# Reading an antibody interface with FK506-binding protein 2

The target is the FKBP-type PPIase domain of FK506-binding protein 2 from *Kluyveromyces lactis*: GDVVSVHYTGKLRDSGEIFDSSYNRGVPIQFKLGYSQVISGWDQGILGMCIGEGRTLHIPSELGYGSRGAGSVIPPDADLIFETELVDIQ

The starting antibody Fv is: VH: QVQLVQSGAEVKKPGASVKVSCKASGYTFTDYQIHWVRQAPGQGLEWMGRIFPHSGNTKYAPRLQDRVTMTRDTSTSTVYMELSSLRSEDTAVYYCARGELFGLDYWGQGTTVTVSS VL: DVVMTQSPLSLPVTLGQPASISCKSSQSLEDSYGNNHLNWFQQRPGQSPRRLIYWASNRDSGVPDRFSGSGSGTDFTLKISRVEAEDVGVYYCMQDDWSHSTFGQGTRLEIK

Folding the sequences together gives this model.
Amino acid sequence: GDVVSVHYTGKLRDSGEIFDSSYNRGVPIQFKLGYSQVISGWDQGILGMCIGEGRTLHIPSELGYGSRGAGSVIPPDADLIFETELVDIQ
Amino acid sequence: QVQLVQSGAEVKKPGASVKVSCKASGYTFTDYQIHWVRQAPGQGLEWMGRIFPHSGNTKYAPRLQDRVTMTRDTSTSTVYMELSSLRSEDTAVYYCARGELFGLDYWGQGTTVTVSS
Amino acid sequence: DVVMTQSPLSLPVTLGQPASISCKSSQSLEDSYGNNHLNWFQQRPGQSPRRLIYWASNRDSGVPDRFSGSGSGTDFTLKISRVEAEDVGVYYCMQDDWSHSTFGQGTRLEIK
């Protein structure tokens, strides 16, 4: 239920290609944890992180974007890897 | 700063080929897609295809897939688009653009290709 | 293939007045989390396109707040609340897809 601020870099597990990074925008993403404002693998994987903690999340496609994928950068059934850093909790 | 710098204007005859380059700087080249988009005089934007520089994998617009080839050189951070069997309707400005989850965020300056007999 | 249809194709507007541009897709652009993979671009005369709006409603960095995007599924709208002289140009919607990306035909905005 907390609002968290997270820096991240997301990449496709199979190719290693980055599809998104908050570092390129210079600001972390903010969201309410556990409220499905982000992919399911994030709501589960970020639980219990401390401020300043880095965590590598290995997200199977079922907890990511599933068979639909996302836009031009995430194919159907893609497994994802996120390097995350929790920067703040409100 | 992210920059995409394209090669200079080309004049070609029908039946020839053209190869346009797009040199990327200011970011890790292999981490993002490069798309190619063209614009005929007075017309709208036409998506031609994209390449994933990390793997070299490509996707092409069905209308162009038999004539277009996209390649990259990771040592020079450069993407190439080659269009063969040129026709007068291929006269256009050709743009490269960086692709990410949120679409095409940075665009090159454009390369004019003129096909005339 | 996803077909993107813009209307109007030509939009003469008086300075200071609002403008509205429609974009319709032949298929839903919504992913399983409710995000719509629809982008808006501005092309000023003689310039490369510039992204204005990503994911239907998010303004890109440096884009004035008089620009706003809305819509979901197959129906999307770009609005300019008060048209300024520098807004002259052609506006394109674009859908992103793993297999193909597609642009609308463009809407030419002119000051009358």

The site spans target loops around Glu17, Ile39 and Gly66 to Pro76, strand residues such as Leu12 and Asp20, and helical Asn24, Arg25, Gly64 and Tyr65. Antibody residues are marked HC (heavy chain) or LC (light chain), and unmarked residues belong to the target. Numbering is sequential along each chain.

Every structure and binding outcome here is computed, and none comes from an assay. Each mutant is built on and compared with the reference, the best design so far.

## HC S55M/F102P and LC D97N

Does HC S55M/F102P with LC D97N make a better or a worse binder?

Prediction: a worse binder. The swaps sit in CDR-H2, CDR-H3 and CDR-L3, respectively. Neither this mutant nor the start can be placed reliably on the target, so contacts cannot explain the decline. The start remains the reference.

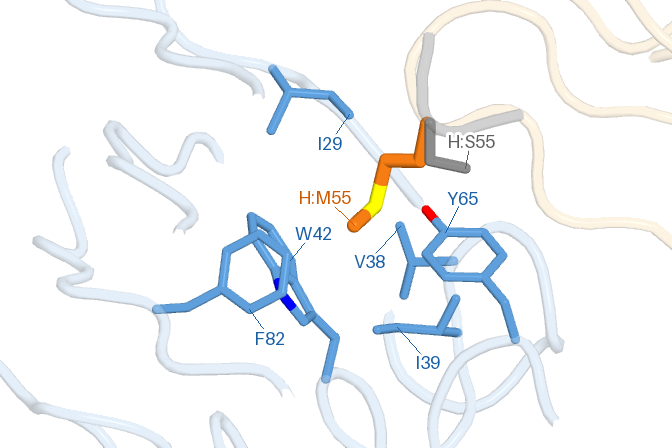
HC S55M, with the old binder laid onto the new pose, shows the old side chain in gray, the new in orange, and target residues including Ile39, Trp42 and Tyr65 in blue. Only one of the repeated predictions is pictured each time, with dashes for its possible hydrogen bonds; only those that persist from model to model count as bonds in the text.

## HC P53Y

Briefly, what does HC P53Y do to binding?

Prediction: essentially nothing. Trading a rigid proline for an aromatic residue in CDR-H2 leaves the binding geometry uncertain, and the swap is dropped.

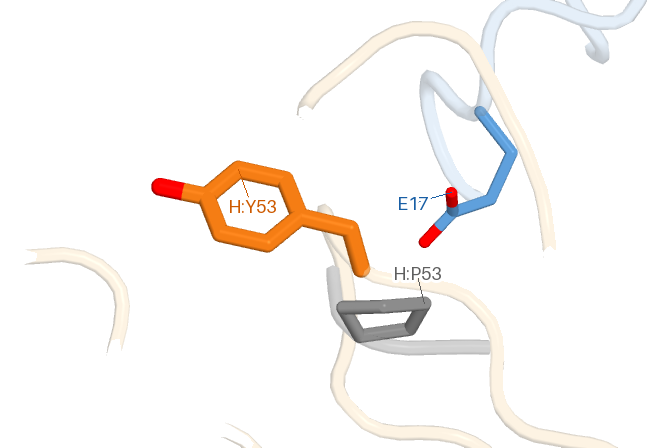
HC P53Y is shown with Glu17.

## LC D96L

How does predicted affinity change with LC D96L?

Prediction: it rises sharply. The antibody now has a well-defined placement, with LC Leu96 of CDR-L3 resting against Gly71 and Ser72. Leucine plausibly suits this spot because it can cover the loop without the cost of burying a charge. This mutant becomes the reference.

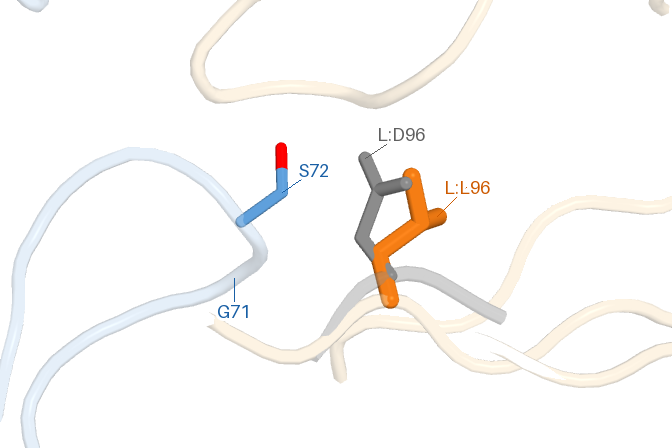
LC D96L is shown with Gly71 and Ser72.

## HC S55W and LC E30W/D97T

Would ordering HC S55W with LC E30W/D97T give us a better binder?

Prediction: no, a far worse one. In the reference, HC Ser55 hydrogen-bonds to Glu17, the backbone of LC Glu30 in CDR-L1 bonds to Arg68, and LC Asp97 grazes Gly71 and Ser72. The mutant no longer docks convincingly. Bulky tryptophans may crowd these polar contacts, but no single swap can be blamed, and none is kept.

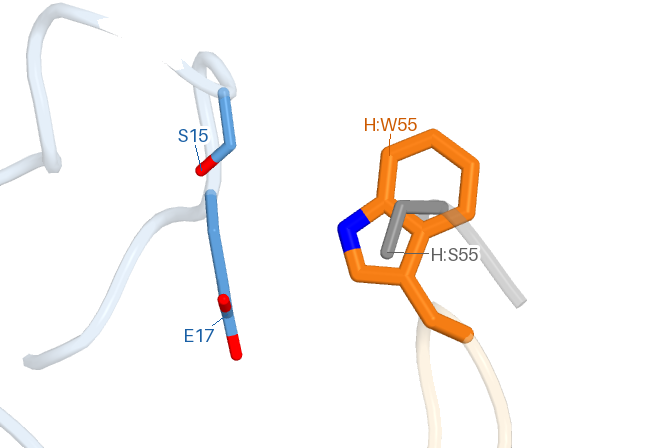
HC S55W is shown with Ser15 and Glu17.

## LC Y33Q

Is the binder better or worse with LC Y33Q?

Prediction: neither; it stays comparable. LC Tyr33 in CDR-L1 lies against Ile39, Gly64 and Tyr65 and hydrogen-bonds to the backbones of Ser40 and Gly64. Glutamine still touches Ile39 and Tyr65 but gives up those bonds, while LC Leu96 loses contact with Gly71. The ring appears dispensable, though the reference stands.

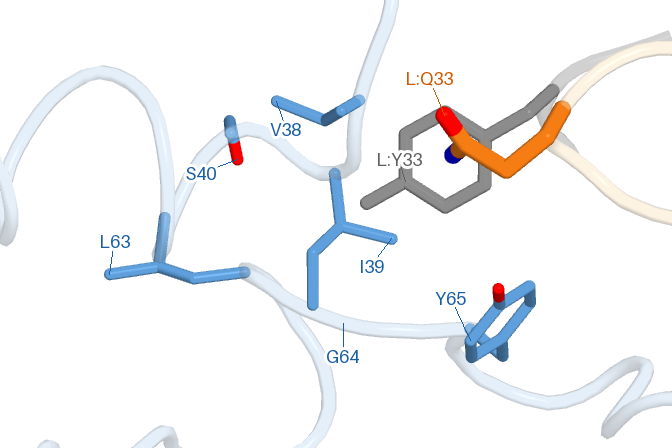
LC Y33Q is shown with Ile39, Ser40, Gly64 and Tyr65.

## HC Y32F and LC Y33Q

In short, how does HC Y32F with LC Y33Q affect binding?

Prediction: no appreciable effect. Either ring at HC 32 in CDR-H1 leans on Asn24, suggesting that the hydroxyl matters little. LC Gln33 behaves as before, LC Leu96 again loses Gly71, and LC Asp31 gains contact with Ala70. The reference is unchanged.

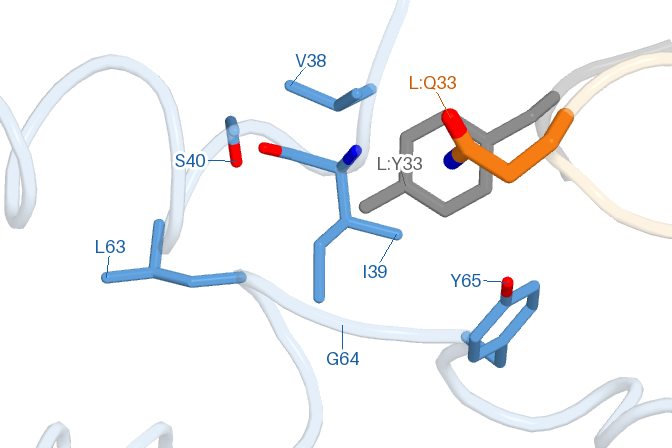
LC Y33Q appears with Val38 to Ser40 and Leu63 to Tyr65.

## HC E100T and LC Y33Q

What happens to predicted affinity with HC E100T and LC Y33Q?

Prediction: it rises. HC Glu100 in CDR-H3 holds a negative charge near the equally negative Asp20. Neutral threonine only brushes Ser72 and Val73, and neighboring HC Leu101 gains contact with Ala70. LC Gln33 again touches Ile39 and Tyr65.

Because LC Y33Q alone changes little, the gain points to HC E100T, probably through relief of repulsion. A residue can help while hardly touching the target. Both swaps enter the reference.

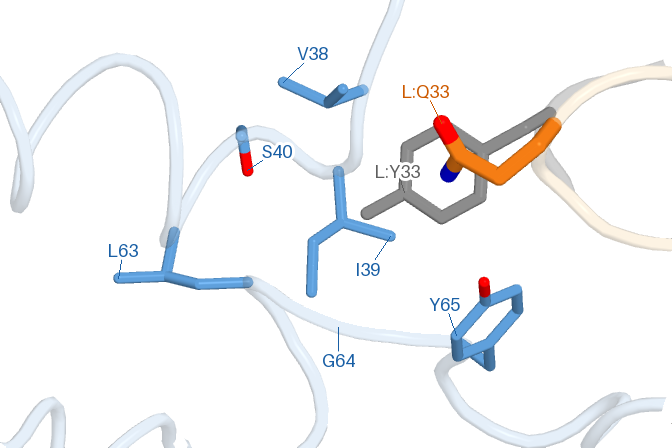
LC Y33Q is drawn with Ile39, Ser40, Gly64 and Tyr65.

## HC Y32F/F102Y and LC S32N

Would HC Y32F/F102Y with LC S32N give us a better binder than we have now?

Prediction: yes, a better binder. HC Phe102 rests on Arg25, whereas tyrosine, with its added hydroxyl, hydrogen-bonds to Asp20 and Arg25. LC Ser32 in CDR-L1 scarcely reaches Gly64, Tyr65 and Arg68; the longer asparagine bonds to the Gly64 and Tyr65 backbones and lies against Tyr65. HC Phe32 retains the Asn24 contact.

The new hydrogen bonds are a likely explanation, although we cannot divide the credit. All three swaps carry forward.

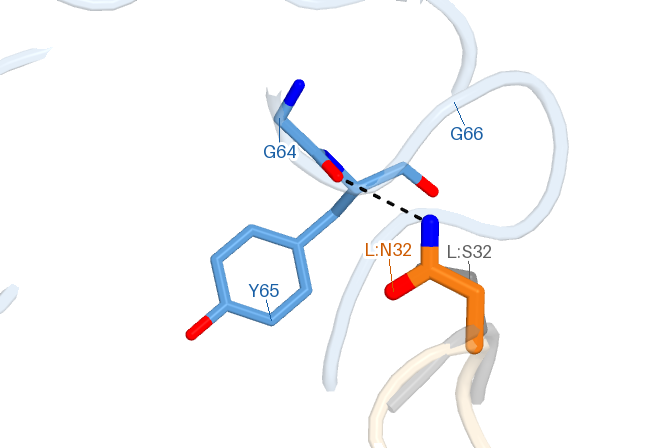
LC S32N is shown with Gly64, Tyr65 and Gly66.

## HC D31T

Does HC D31T turn this into a better or a worse binder?

Prediction: a worse binder. HC Asp31 in CDR-H1 hydrogen-bonds to Asn24, while threonine settles against Ile18 instead. That packing apparently cannot replace the bond, even with a new link from the HC Ser55 backbone to Glu17. Aspartate stays.

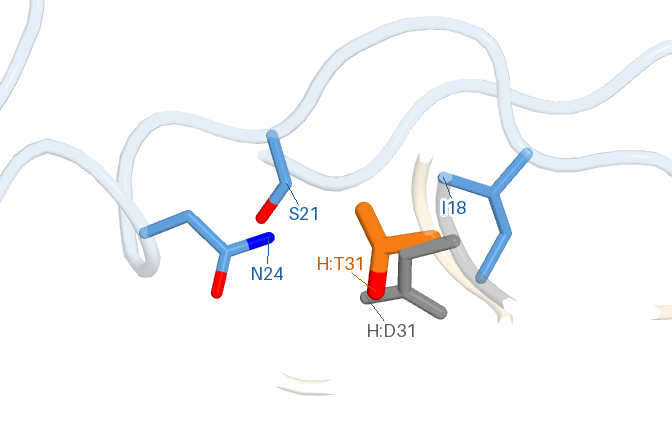
HC D31T is shown with Ile18, Ser21 and Asn24.

## HC D31F/Q33E

Briefly, what does HC D31F/Q33E do to binding?

Prediction: it impairs it severely. HC Phe31 exchanges the Asn24 bond for contact with Ile18. Also in CDR-H1, HC Glu33 keeps glutamine's packing with Ser72 and Val73 and its bond to the Ser72 side chain, but loses the bond to that residue's backbone. This may be because glutamate lacks the amide's hydrogen-bond donor.

Elsewhere, HC Arg50 gains a bond to the Ser72 backbone, HC Phe52 reaches Ile18, and LC Trp98 loses Leu12. This mutant alone cannot separate the swaps, and neither is kept.

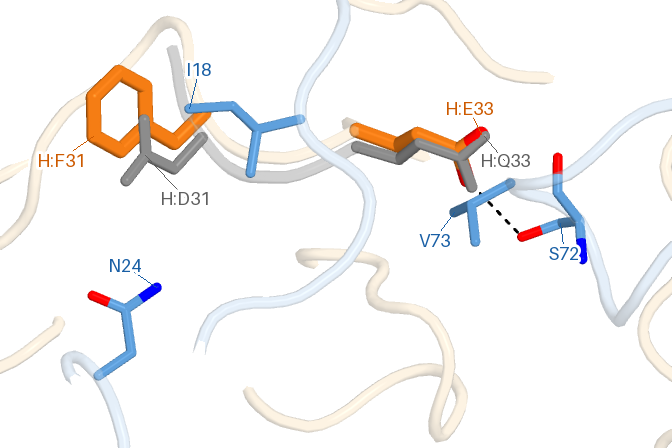
HC D31F/Q33E is shown with Ile18, Asn24, Ser72 and Val73.

## HC H54L/Y102E and LC N32D

How does predicted affinity respond to HC H54L/Y102E with LC N32D?

Prediction: it falls steeply. HC Leu54 in CDR-H2 touches Glu17, as histidine does. HC Glu102 forfeits the bonds to Asp20 and Arg25 and puts a like charge beside Asp20. LC Asp32 abandons Gly64 and Tyr65 to lie against Arg68, while HC Leu101 gains Ile74. Repulsion and lost hydrogen bonds plausibly both contribute, though neither is isolated. We keep the reference.

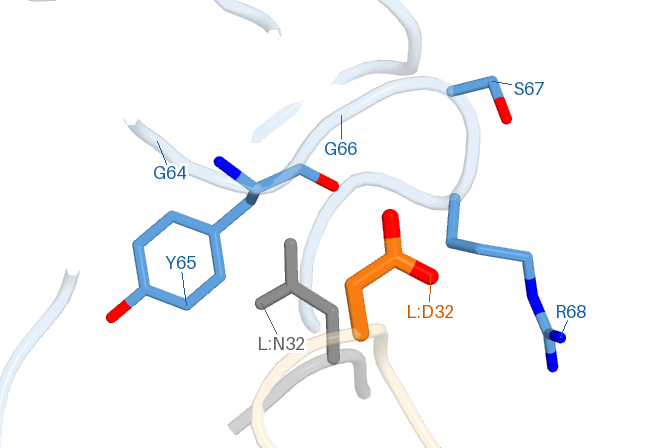
LC N32D is shown with Gly64 through Arg68.

## LC E30Q

Would ordering LC E30Q get us a better binder?

Prediction: no, an equivalent one. This position bonds to Arg68 through its backbone, which glutamine supplies just as glutamate does. The charge seems unimportant, and the swap is set aside.

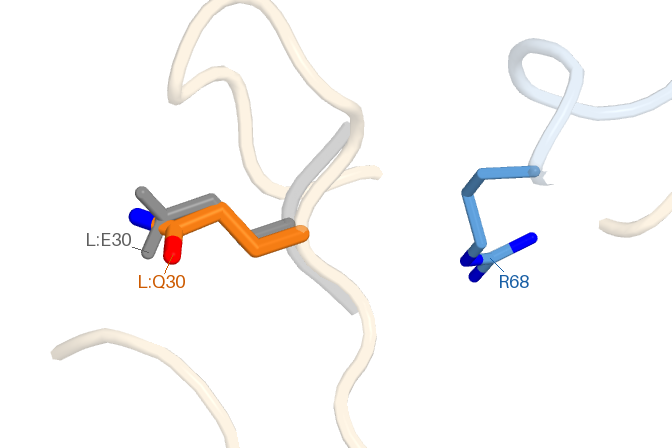
LC E30Q is shown with Arg68.

## HC F52Y

Would you judge the binder better or worse with HC F52Y?

Prediction: neither; it remains comparable. Both rings at this CDR-H2 position contact Glu17 and Val73, and tyrosine adds a bond to the Val73 backbone. HC Arg50 gains a bond to the Ser72 backbone and LC Asp97 a salt bridge with Arg68, while HC His54 loses Glu17. Added contacts do not guarantee a gain, and phenylalanine stays.

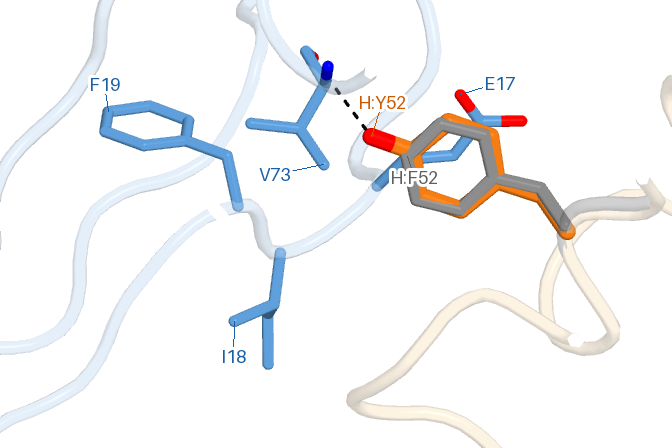
HC F52Y is shown with Glu17, Ile18, Phe19 and Val73.

## LC L29Y

How does LC L29Y affect binding?

Prediction: no real effect. Leucine and tyrosine alike only skim Arg68 from this CDR-L1 position, so the ring seems to have little to engage. The reference holds.

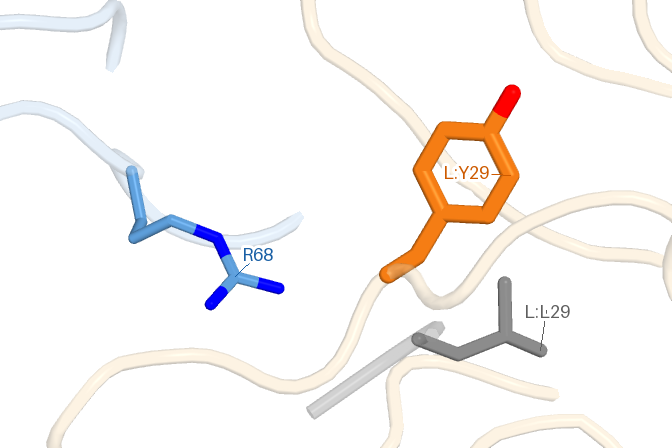
LC L29Y is shown with Arg68.

## HC L104V

What change in predicted affinity follows HC L104V?

Prediction: it holds steady. Neither side chain at this CDR-H3 position makes lasting contact with the target, which probably explains the tolerance. Leucine is retained.

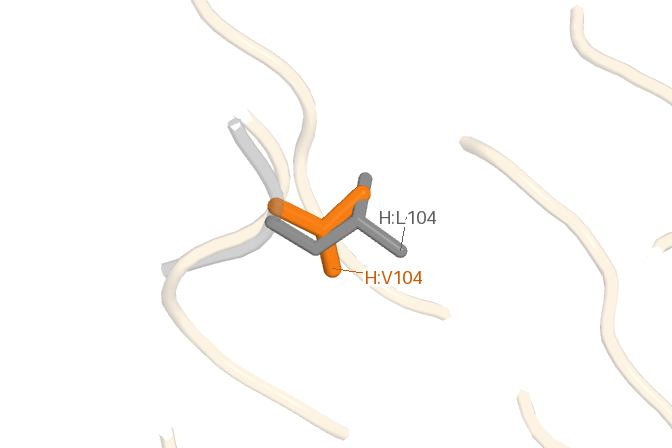
HC L104V is shown with no target residue near enough to draw.

## LC W98V

Would LC W98V give us a better binder than the reference?

Prediction: no, a much worse one. LC Trp98 in CDR-L3 spreads across Leu12, Val73, Ile74, Pro75 and Pro76. Valine preserves the backbone-to-backbone bond with Gly71 but packs against only Ser72 and Pro75. It seems too small for this hydrophobic patch, even though HC Leu101 picks up Ile74. Tryptophan stays.

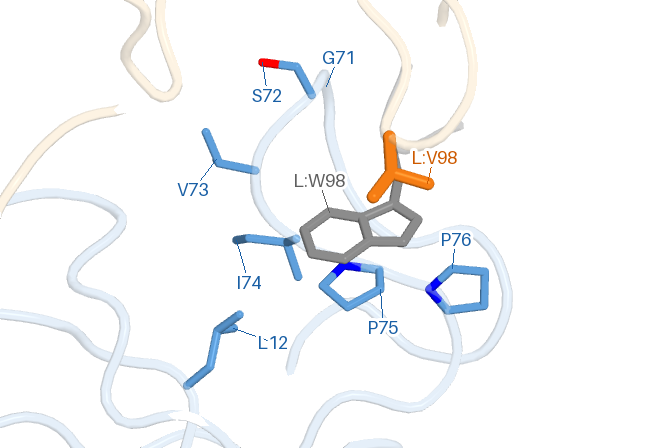
LC W98V is shown with Leu12 and Gly71 through Pro76.

## HC D31F

Does HC D31F alone make a better or a worse binder?

Prediction: a worse binder. Phenylalanine touches Ile18, Ser21 and Asn24, and the HC Ser55 backbone gains a bond to Glu17. As with threonine, however, the hydrogen bond to Asn24 disappears, which is the likely shared cost. The larger drop with HC D31F/Q33E suggests that HC Q33E adds harm of its own. The reference is retained.

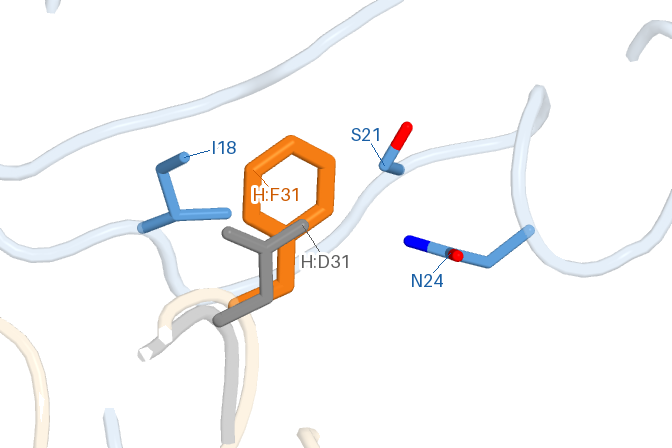
HC D31F is shown with Ile18, Ser21 and Asn24.

## What the target asks of a binder

The best design combines HC Y32F/E100T/F102Y with LC S32N/Y33Q/D96L. It has a confidently modelled interface and is predicted to bind far better than the start.

Its sequence is: VH: QVQLVQSGAEVKKPGASVKVSCKASGYTFTDFQIHWVRQAPGQGLEWMGRIFPHSGNTKYAPRLQDRVTMTRDTSTSTVYMELSSLRSEDTAVYYCARGTLYGLDYWGQGTTVTVSS VL: DVVMTQSPLSLPVTLGQPASISCKSSQSLEDNQGNNHLNWFQQRPGQSPRRLIYWASNRDSGVPDRFSGSGSGTDFTLKISRVEAEDVGVYYCMQLDWSHSTFGQGTRLEIK

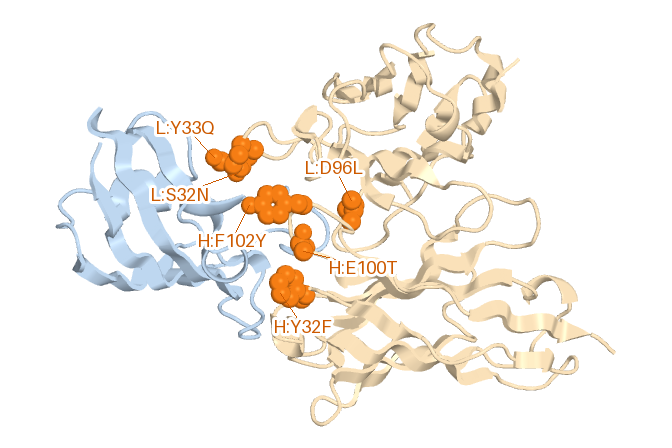
The whole complex shows the target in pale blue and the binder in pale orange, with side chains that differ from the start as orange spheres.

Along the target's Gly71 to Pro76 loop, the predictions favor hydrophobic side chains: leucine at LC 96 beside Ser72, and a broad tryptophan at LC 98 that also reaches Leu12.

Elsewhere they favor well-matched hydrogen bonding, from HC Asp31 to Asn24 and from HC Gln33 to Ser72. HC Tyr102 at Asp20 and Arg25, LC Asn32 at the Gly64 and Tyr65 backbones, and HC Ser55 at Glu17 fit the same pattern, although their evidence comes from combined swaps. HC 32, 52 and 104 and LC 29, 30 and 33 tolerate the alternatives tried.

The predictions argue against acidic side chains near Asp20, at HC 100 or 102, and against turning the backbone-binding amides at HC 33 and LC 32 into acids. They also disfavor trading the HC Asp31 hydrogen bond for packing, or shrinking LC Trp98.